# A nanobody against a HEAT repeat protein

The target is a HEAT repeat domain-containing protein from Pseudomonadota, and the sequence used here may be just one domain of it.

Target sequence: METKDDVVGSLHEIYKNSGAGTSRQLAAVRALGRAGGPKAAQLLWQIYEGTSAGSVTQMACIAALGESARGF

Starting nanobody (VHH): QVQLVESGGGSVQAGGSLRLSCAASGSTSSIKIMGWFRQAPGKEREGVAALVVKGGDTYYANSVKGRFTVSLDNAKNTVYLQMNSLKPEDTALYYCAALARLSGSSSGGGWKAYWGQGTQVTVSA

Here is the predicted structure of the unmutated complex.
């Protein structure tokens, strides 16, 4: 049985294996936000803290963090 | 625990402005993100704007960029949504949300989400 935490973990792996700022990386970030919940919020927060201010990845993280609230 | 109370909703003609407020109370020091969502009848709730409390970074949905501004008054623990150049498409129930990190753990076990009850915004043509 696949859990939301398993899906979130898989999306995080896609993020880590994607080049910075690429459409694949940004899609993974958006999907983390859509999945939502505490694990997704934690991972998105870690990504946010590690991204450059104003980068496309940081902007996607802020959006995804907001979206993640729906999955709690 | 955190309580969120929205206010400032109402009816306005297209082209008008409204300012929504979301007052946070309770364990507010743990809040990391505050944001605004909206839900029109028959539609999924969608994110409108978000603000990272530390540093003030913001995000806006494409449909509201240039028209809406999110801001925070830390002294009052209140986030605002200034909505200008309103359109009938902006008609919705607007919700405030907060994400809080309730522990120092890096593993993610301490995150919580809080929601307000919503405030209605109606924009007539």
């Amino acid at each position: 049985m696949e859990t939301k935490d398993d899906v979130v973990g898989s999306l995080h792996e896609i993020y880590k294996n994607s080049g910075a700022g690429t459409s694949r990386q940004l899609a993974a970030v958006r999907a983390l936000g859509r999945a939502g919940g505490p694990k997704a919020a934690q991972l998105l927060w870690q990504i946010y803290e590690g991204t450059s201010a104003g980068s496309v990845t940081q902007m996607a993280c802020i959006a995804a963090l907001g979206e993640s609230a729906r999955g709690f | 625990q955190v309580q969120l109370v929205e206010s400032g909703g109402g009816s306005v003609q297209a082209g008008g402005s409204l300012r929504l407020s979301c007052a946070a109370s309770g364990s507010t020091s743990s809040i990391k993100i505050m944001g605004w969502f909206r839900q029109a009848p028959g539609k999924e709730r969608e994110g409108v704007a978000a603000l990272v409390v530390k540093g003030g970074d913001t995000y806006y949905a494409n449909s509201v960029k240039g028209r809406f501004t999110v801001s925070l008054d830390n002294a009052k623990n209140t986030v605002y949504l200034q909505m200008n150049s309103l359109k009938p498409e902006d008609t919705a129930l607007y919700y405030c949300a907060a994400l809080a990190r309730l522990s120092g753990s890096s593993s993610g076990g301490g995150w919580k989400a809080y929601w307000g009850q919503g405030t209605q915004v109606t924009v007539s043509a």

The site is almost entirely helical, running from the target's Arg34 to Arg70, with Phe72 in a loop beyond. It offers aromatic rings, aliphatic side chains and several polar groups, which the nanobody meets with its three CDR loops and part of its framework. Numbering runs sequentially along each chain and follows no antibody scheme.

Every structure and outcome here is computed, not measured. Each variant carries one or two swaps in the binder and is compared with the template, meaning the best design so far.

## The stem of CDR3

Problem: The binder's Leu99 packs against the target's Leu65, Ala69 and Phe72. Which direction does binding move with L99F?

Solution: Sharply downward, in the prediction. The variant finds no reliable pose. Phenylalanine is hydrophobic too, but a rigid ring may fit poorly where leucine's branched tip sits.

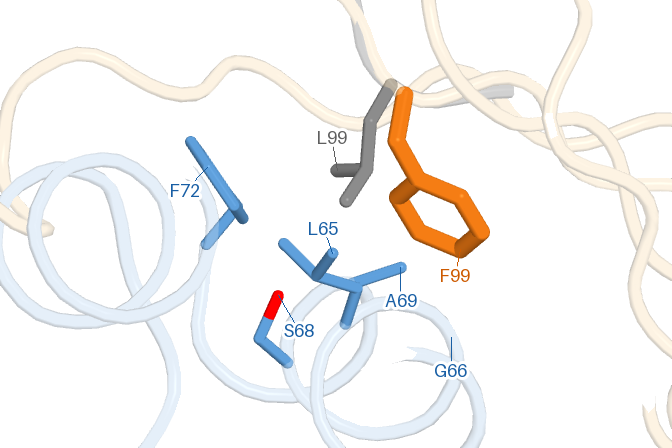
L99F laid onto the template's pose near target Leu65, Ala69 and Phe72, with the old side chain gray, the new one orange and target residues blue. Only one of the repeated predictions is pictured each time, with dashes for its possible hydrogen bonds; the text follows the consensus of the predictions, so the two can differ.

Problem: L99Y puts tyrosine against that same target patch of Leu65, Ala69 and Phe72. Is it worth it?

Solution: Probably not; binding is predicted to fall steeply. Again the pose is uncertain. Tyrosine likely shares phenylalanine's shape problem, and adds a hydroxyl to a nonpolar spot.

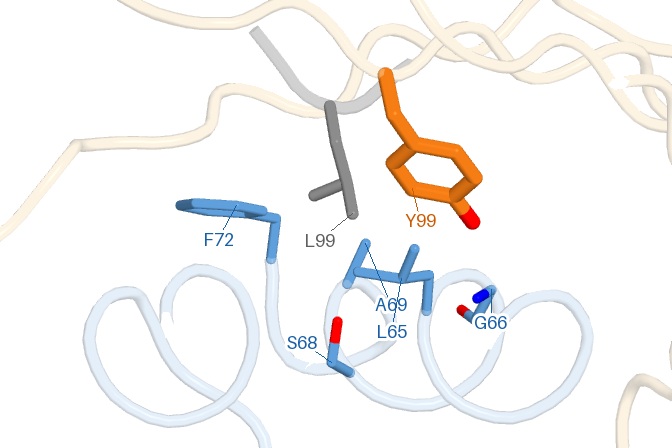
L99Y beside target Leu65, Ala69 and Phe72.

Problem: The binder's Ala97 only grazes the target's Ala69. Is A97G an upgrade or a downgrade?

Solution: A large predicted downgrade, with no dependable pose. So faint a contact hardly explains it. Glycine frees the backbone and may loosen the base of CDR3.

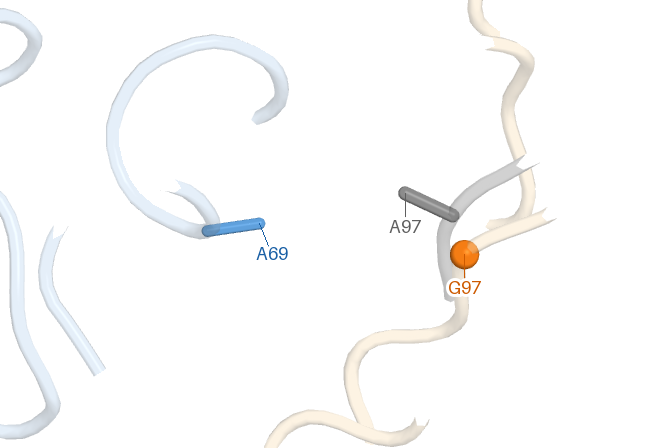
A97G near target Ala69.

## CDR2 and CDR3

Problem: The binder's Val52 rests on the target's Trp45, Tyr48 and Ile62, while its Gly108 brushes target Pro38 and Gln42. What is the call on V52R/G108A: keep, cut or indifferent?

Solution: Cut; modelled binding is far worse, and no clear pose emerges. A long, charged arginine could disrupt the hydrophobic cluster, or alanine could strain a turn that needs glycine. The two effects cannot be separated.

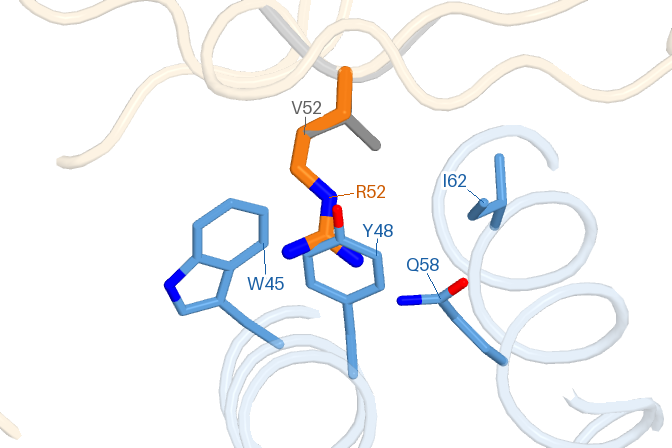
V52R laid onto the template's pose among target Trp45, Tyr48, Gln58 and Ile62.

Problem: Suppose only variants that improve binding make the budget. Does L99V, which shortens the side chain lying on target Leu65, Ala69 and Phe72, qualify?

Solution: It doesn't; expected binding drops heavily, and the placement is unreliable. Valine may be too short to fill the space. With both larger and smaller residues faring badly, the position seems to select for shape.

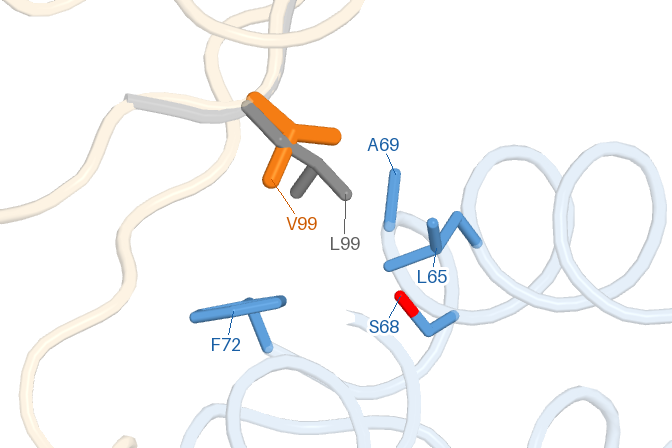
L99V overlaid on the template's pose near target Leu65, Ala69 and Phe72.

Problem: The binder's Trp111 contacts the target's Pro38, Ala41, Gln42, Trp45 and Phe72, and hydrogen-bonds to that glutamine. Which way does binding move with W111S?

Solution: Far downward, as modelled, with no settled pose. Tiny serine cannot cover the surface of an indole ring, so the swap probably hollows out this part of the interface.

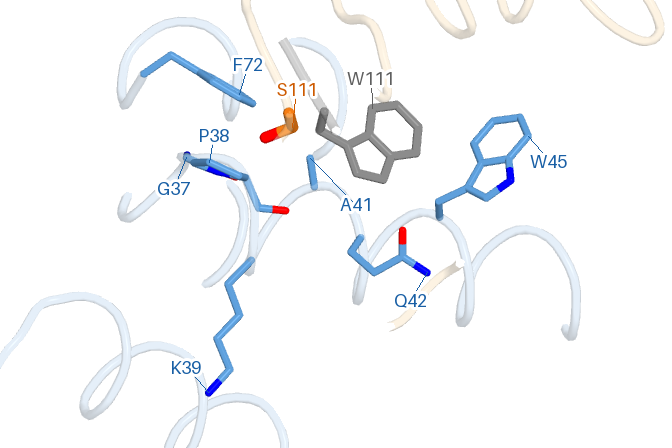
W111S placed on the template's pose, with target Pro38, Ala41, Gln42, Trp45 and Phe72.

Problem: The binder's Asp57 hydrogen-bonds to target Tyr48 and leans on target Ile62. Its Ser105 just reaches target Gln42. Is D57Y/S105D worth making?

Solution: Not for binding; little change is expected, and the template stays. Tyr57 keeps the Ile62 contact but loses the hydrogen bond, while Asp105 makes no lasting contact with the target. That bond may be dispensable, or its loss may be offset by the ring or the other swap.

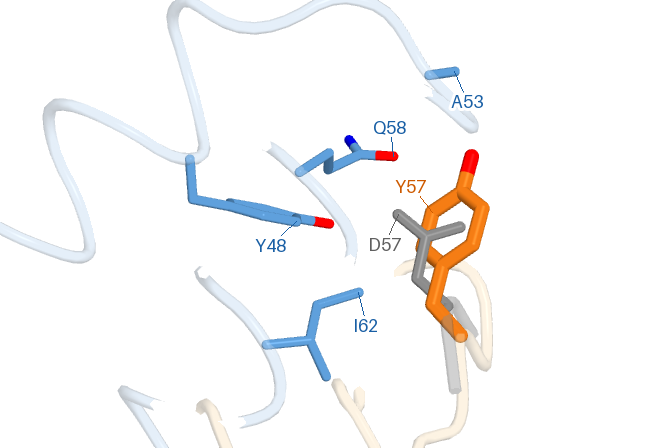
D57Y near target Tyr48, Gln58 and Ile62.

Problem: W111Y puts a different aromatic where the binder's tryptophan meets target Pro38, Ala41, Gln42, Trp45 and Phe72. Upgrade or downgrade?

Solution: A severe downgrade in the prediction, leaving the pose in doubt. Tyrosine can donate a hydrogen bond, but from a different position, and its single ring probably cannot span the same surface.

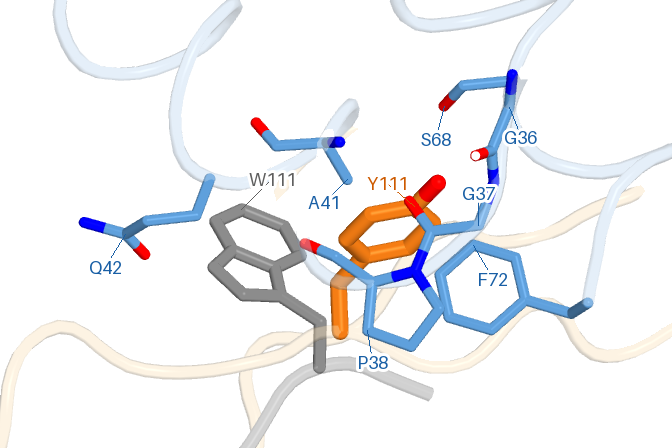
W111Y overlaid on the template's pose near target Pro38, Ala41, Gln42 and Phe72.

Problem: The binder's Thr58 skims target Met59 and Ile62, and its Tyr59 lies against target Ile62 and Ala63. Keep, cut or indifferent on T58N/Y59F?

Solution: Cut; computed binding worsens greatly, and there is no trustworthy pose. The template's contacts offer little explanation, since phenylalanine retains the ring. The missing hydroxyl, the new asparagine or both could be responsible.

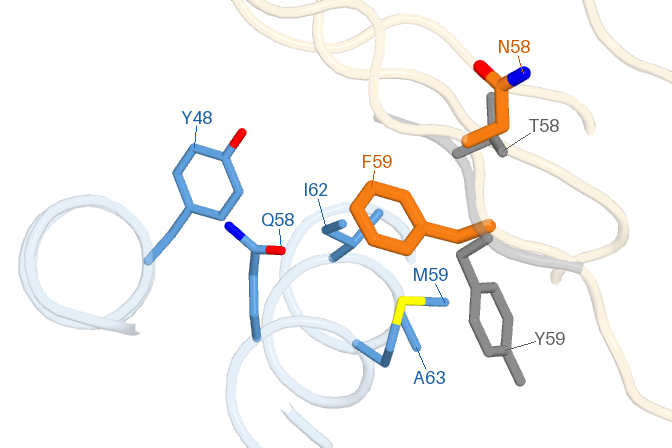
T58N/Y59F laid onto the template's pose near target Met59, Ile62 and Ala63.

Problem: The binder's Ala113 sits against target Ala69 and Phe72. If only gains count, does A113Y qualify?

Solution: It doesn't; predicted binding goes a long way down. The variant has no convincing pose, plausibly because a gap suited to a methyl group cannot hold a phenol ring.

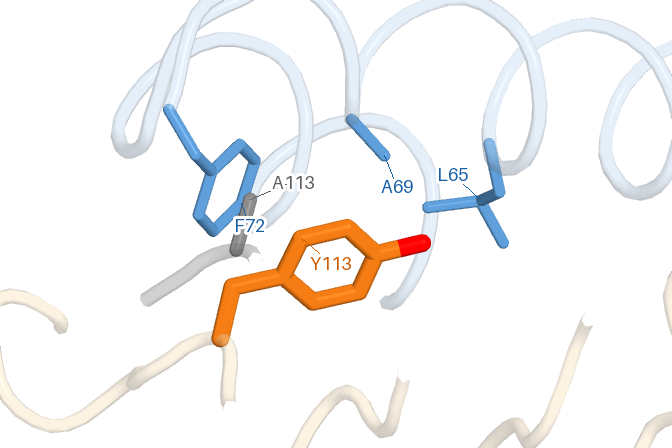
A113Y beside target Leu65, Ala69 and Phe72.

Problem: Where does binding go with W111F, which offers a purely nonpolar ring in place of the tryptophan touching target Pro38, Ala41, Gln42, Trp45 and Phe72?

Solution: Steeply downward, by prediction, again without a firm pose. Serine, tyrosine and phenylalanine all fall short, which suggests that the site needs the indole's breadth, perhaps along with its hydrogen-bonding NH.

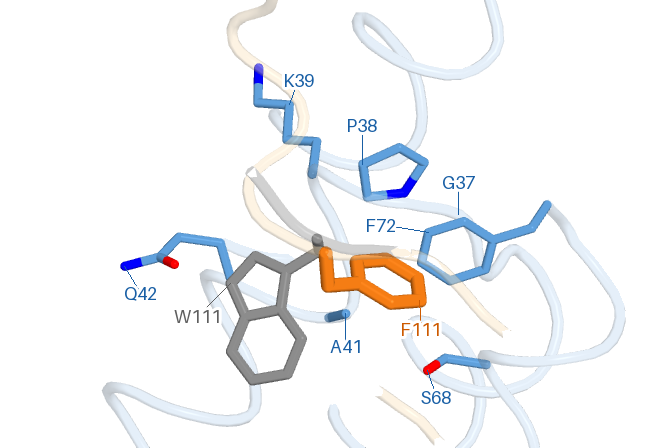
W111F set on the template's pose near target Pro38, Ala41, Gln42 and Phe72.

Problem: T58A trims the binder threonine that lightly touches target Met59 and Ile62. Is it worth it?

Solution: Probably, yes. A gain in binding is predicted, and this variant becomes the template. Ala58 makes the same faint contacts, so they do not explain the gain. The effect may act through the shape of CDR2.

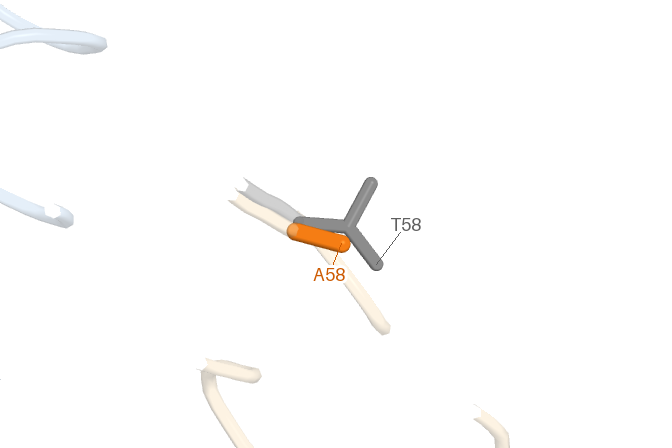
T58A, with no target residue close enough to be drawn.

## Across the three loops

Problem: In CDR1, the binder's Ile33 packs against target Trp45 and Leu65. In CDR3, its Lys112 grazes target Phe72. Is I33L/K112Y an upgrade or a downgrade?

Solution: A predicted upgrade, so both swaps join T58A in the template. Leu33 packs against Leu65 but no longer Trp45, and Tyr112 still only grazes Phe72. Elsewhere, the binder's Asp57 gains a hydrogen bond to target Gln58. The nanobody may be seated a little differently, but neither swap can be credited alone.

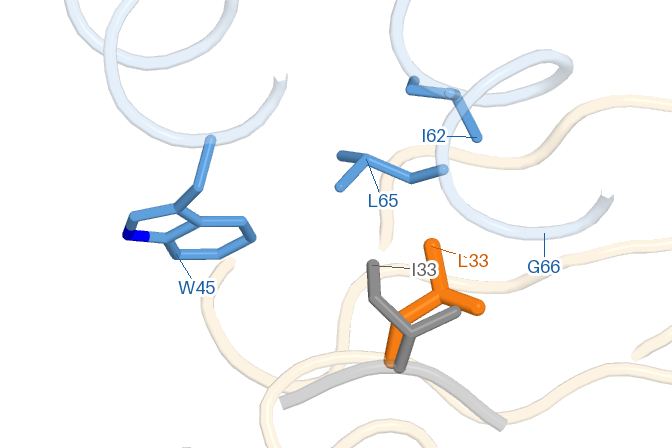
I33L among target Trp45, Ile62, Leu65 and Gly66.

Problem: Y59L replaces the binder ring resting on target Ile62 and Ala63 with an aliphatic side chain. Keep, cut or indifferent?

Solution: Cut; binding is expected to worsen markedly. Leu59 touches the same two residues, but the binder's Asp57 loses its bond to target Gln58. Tyrosine may help position CDR2. Both variants lacking it fare badly, though only this one tests the position alone.

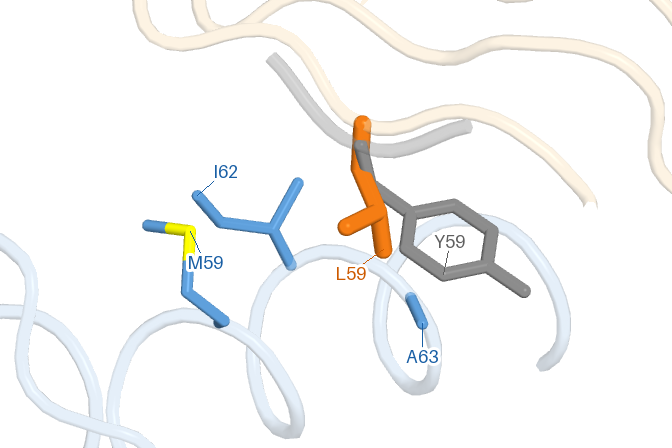
Y59L beside target Met59, Ile62 and Ala63.

Problem: The binder's Val52 still sits on target Trp45, Tyr48 and Ile62, while its Gly108 now has no consistent target contact. Does V52P/G108A qualify as an improvement?

Solution: It doesn't; modelled binding falls sharply, and the pose is unresolved. Proline restricts the backbone and could distort CDR2. However, both variants at position 52 also carry G108A, so the lost glycine could account for either result.

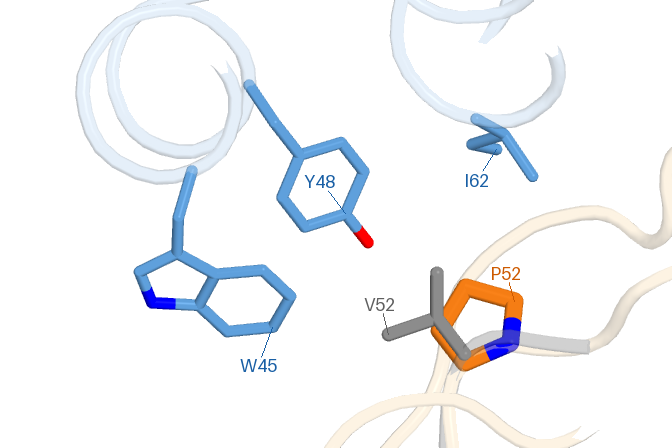
V52P laid onto the template's pose near target Trp45, Tyr48 and Ile62.

Problem: In the current template, the binder's Leu99 packs against target Leu65 and Phe72. Which direction does binding take with L99M?

Solution: Strongly downward, in the model. Met99 keeps both contacts and adds target Ala69, but the binder's Phe37 loses target Gly66 and its Trp111 loses target Pro38. The longer chain may nudge the partners out of register. As with the other swaps here, hydrophobicity alone seems insufficient.

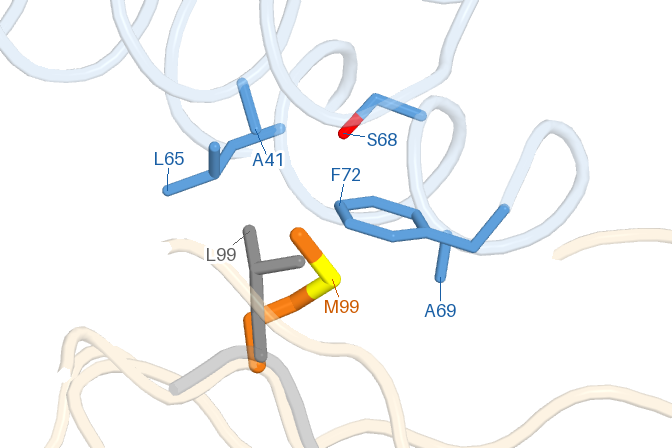
L99M among target Ala41, Leu65, Ala69 and Phe72.

Problem: The binder's Lys32 lies against target Trp45. Is K32Y worth making?

Solution: Probably not; a large loss of binding is predicted, with no credible pose. A flexible lysine can drape over an indole face and keep its charge near water, whereas a stiff tyrosine may crowd it.

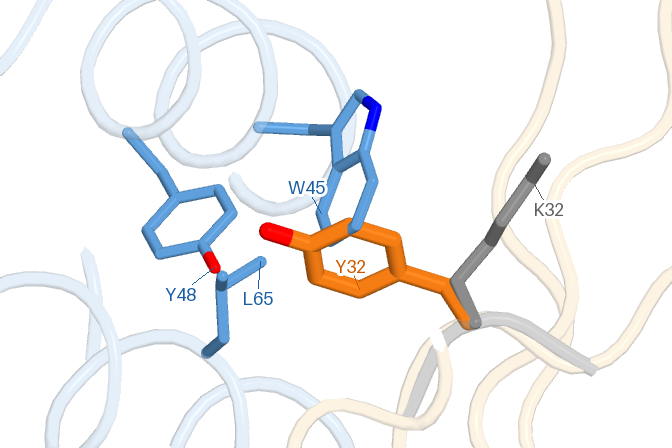
K32Y overlaid on the template's pose near target Trp45, Tyr48 and Leu65.

Problem: In CDR2, the binder's Ala50 makes only glancing contact with target Ile62. Is A50M an upgrade or a downgrade?

Solution: An upgrade in the prediction, and it is carried forward. Met50 packs against target Gly66. Glycine has no side chain and leaves a hollow on the helix, which flexible methionine probably fills where alanine cannot reach.

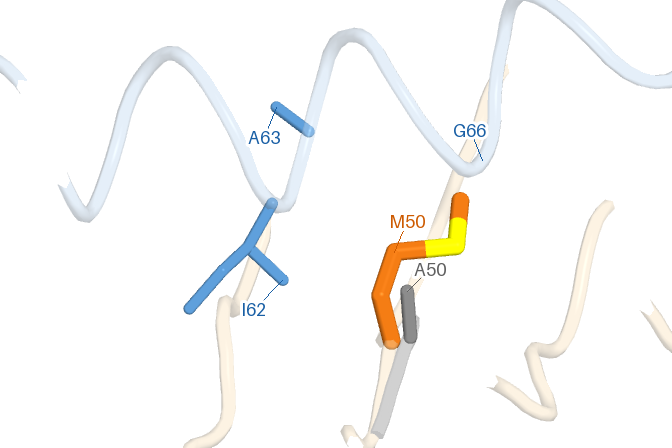
A50M near target Ile62, Ala63 and Gly66.

## The whole interface

The best design is I33L/A50M/T58A/K112Y. Its predicted binding is far better than that of the starting nanobody, and its modelled interface is well defined.

Final sequence: QVQLVESGGGSVQAGGSLRLSCAASGSTSSIKLMGWFRQAPGKEREGVAMLVVKGGDAYYANSVKGRFTVSLDNAKNTVYLQMNSLKPEDTALYYCAALARLSGSSSGGGWYAYWGQGTQVTVSA

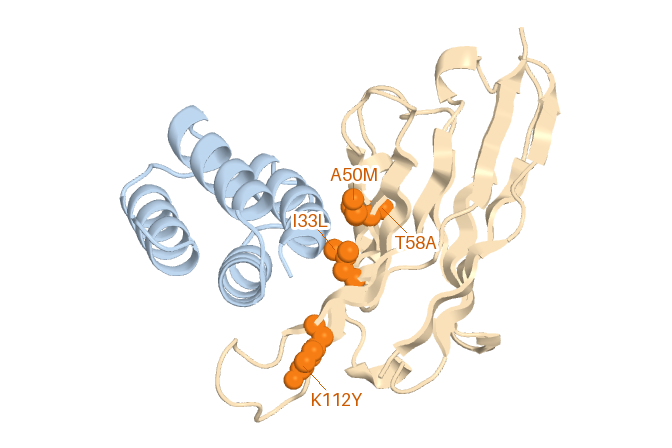
The final complex, with the target pale blue, the binder pale orange and side chains that differ from the start as orange spheres.

The predictions favor a closely fitted hydrophobic core in CDR3. The binder's Trp111 spans target Pro38, Ala41, Gln42, Trp45 and Phe72, and no smaller residue tried replaces it. Leu99 fits against target Ala41, Leu65 and Phe72, where rings, valine and methionine all do much worse. Alanine is preferred to tyrosine at binder position 113, and to glycine at 97.

Around that core, the models favor Lys32 on target Trp45, Tyr59 on target Ile62 and Ala63, Met50 over target Gly66, and a small alanine at binder position 58. Leu33 and Tyr112 are supported only as a pair. Val52 and Gly108 are safest left alone, although their roles are not separated. Asp57 hydrogen-bonds to target Tyr48 and Gln58, but appears more tolerant of change.

The untested framework contributes too: Phe37 meets target Gly66, and Trp115 meets target Ala69 and Arg70. The binder's Arg45, Gly47 and Gly109 form backbone hydrogen bonds with target Arg70, Glu67 and Gln42, respectively.

Overall, the predictions favor preserving the shapes of well-packed side chains and seeking gains where contact is light, as at position 50. They argue against shrinking the large anchors or forcing aromatic rings into snug positions such as 99 and 113.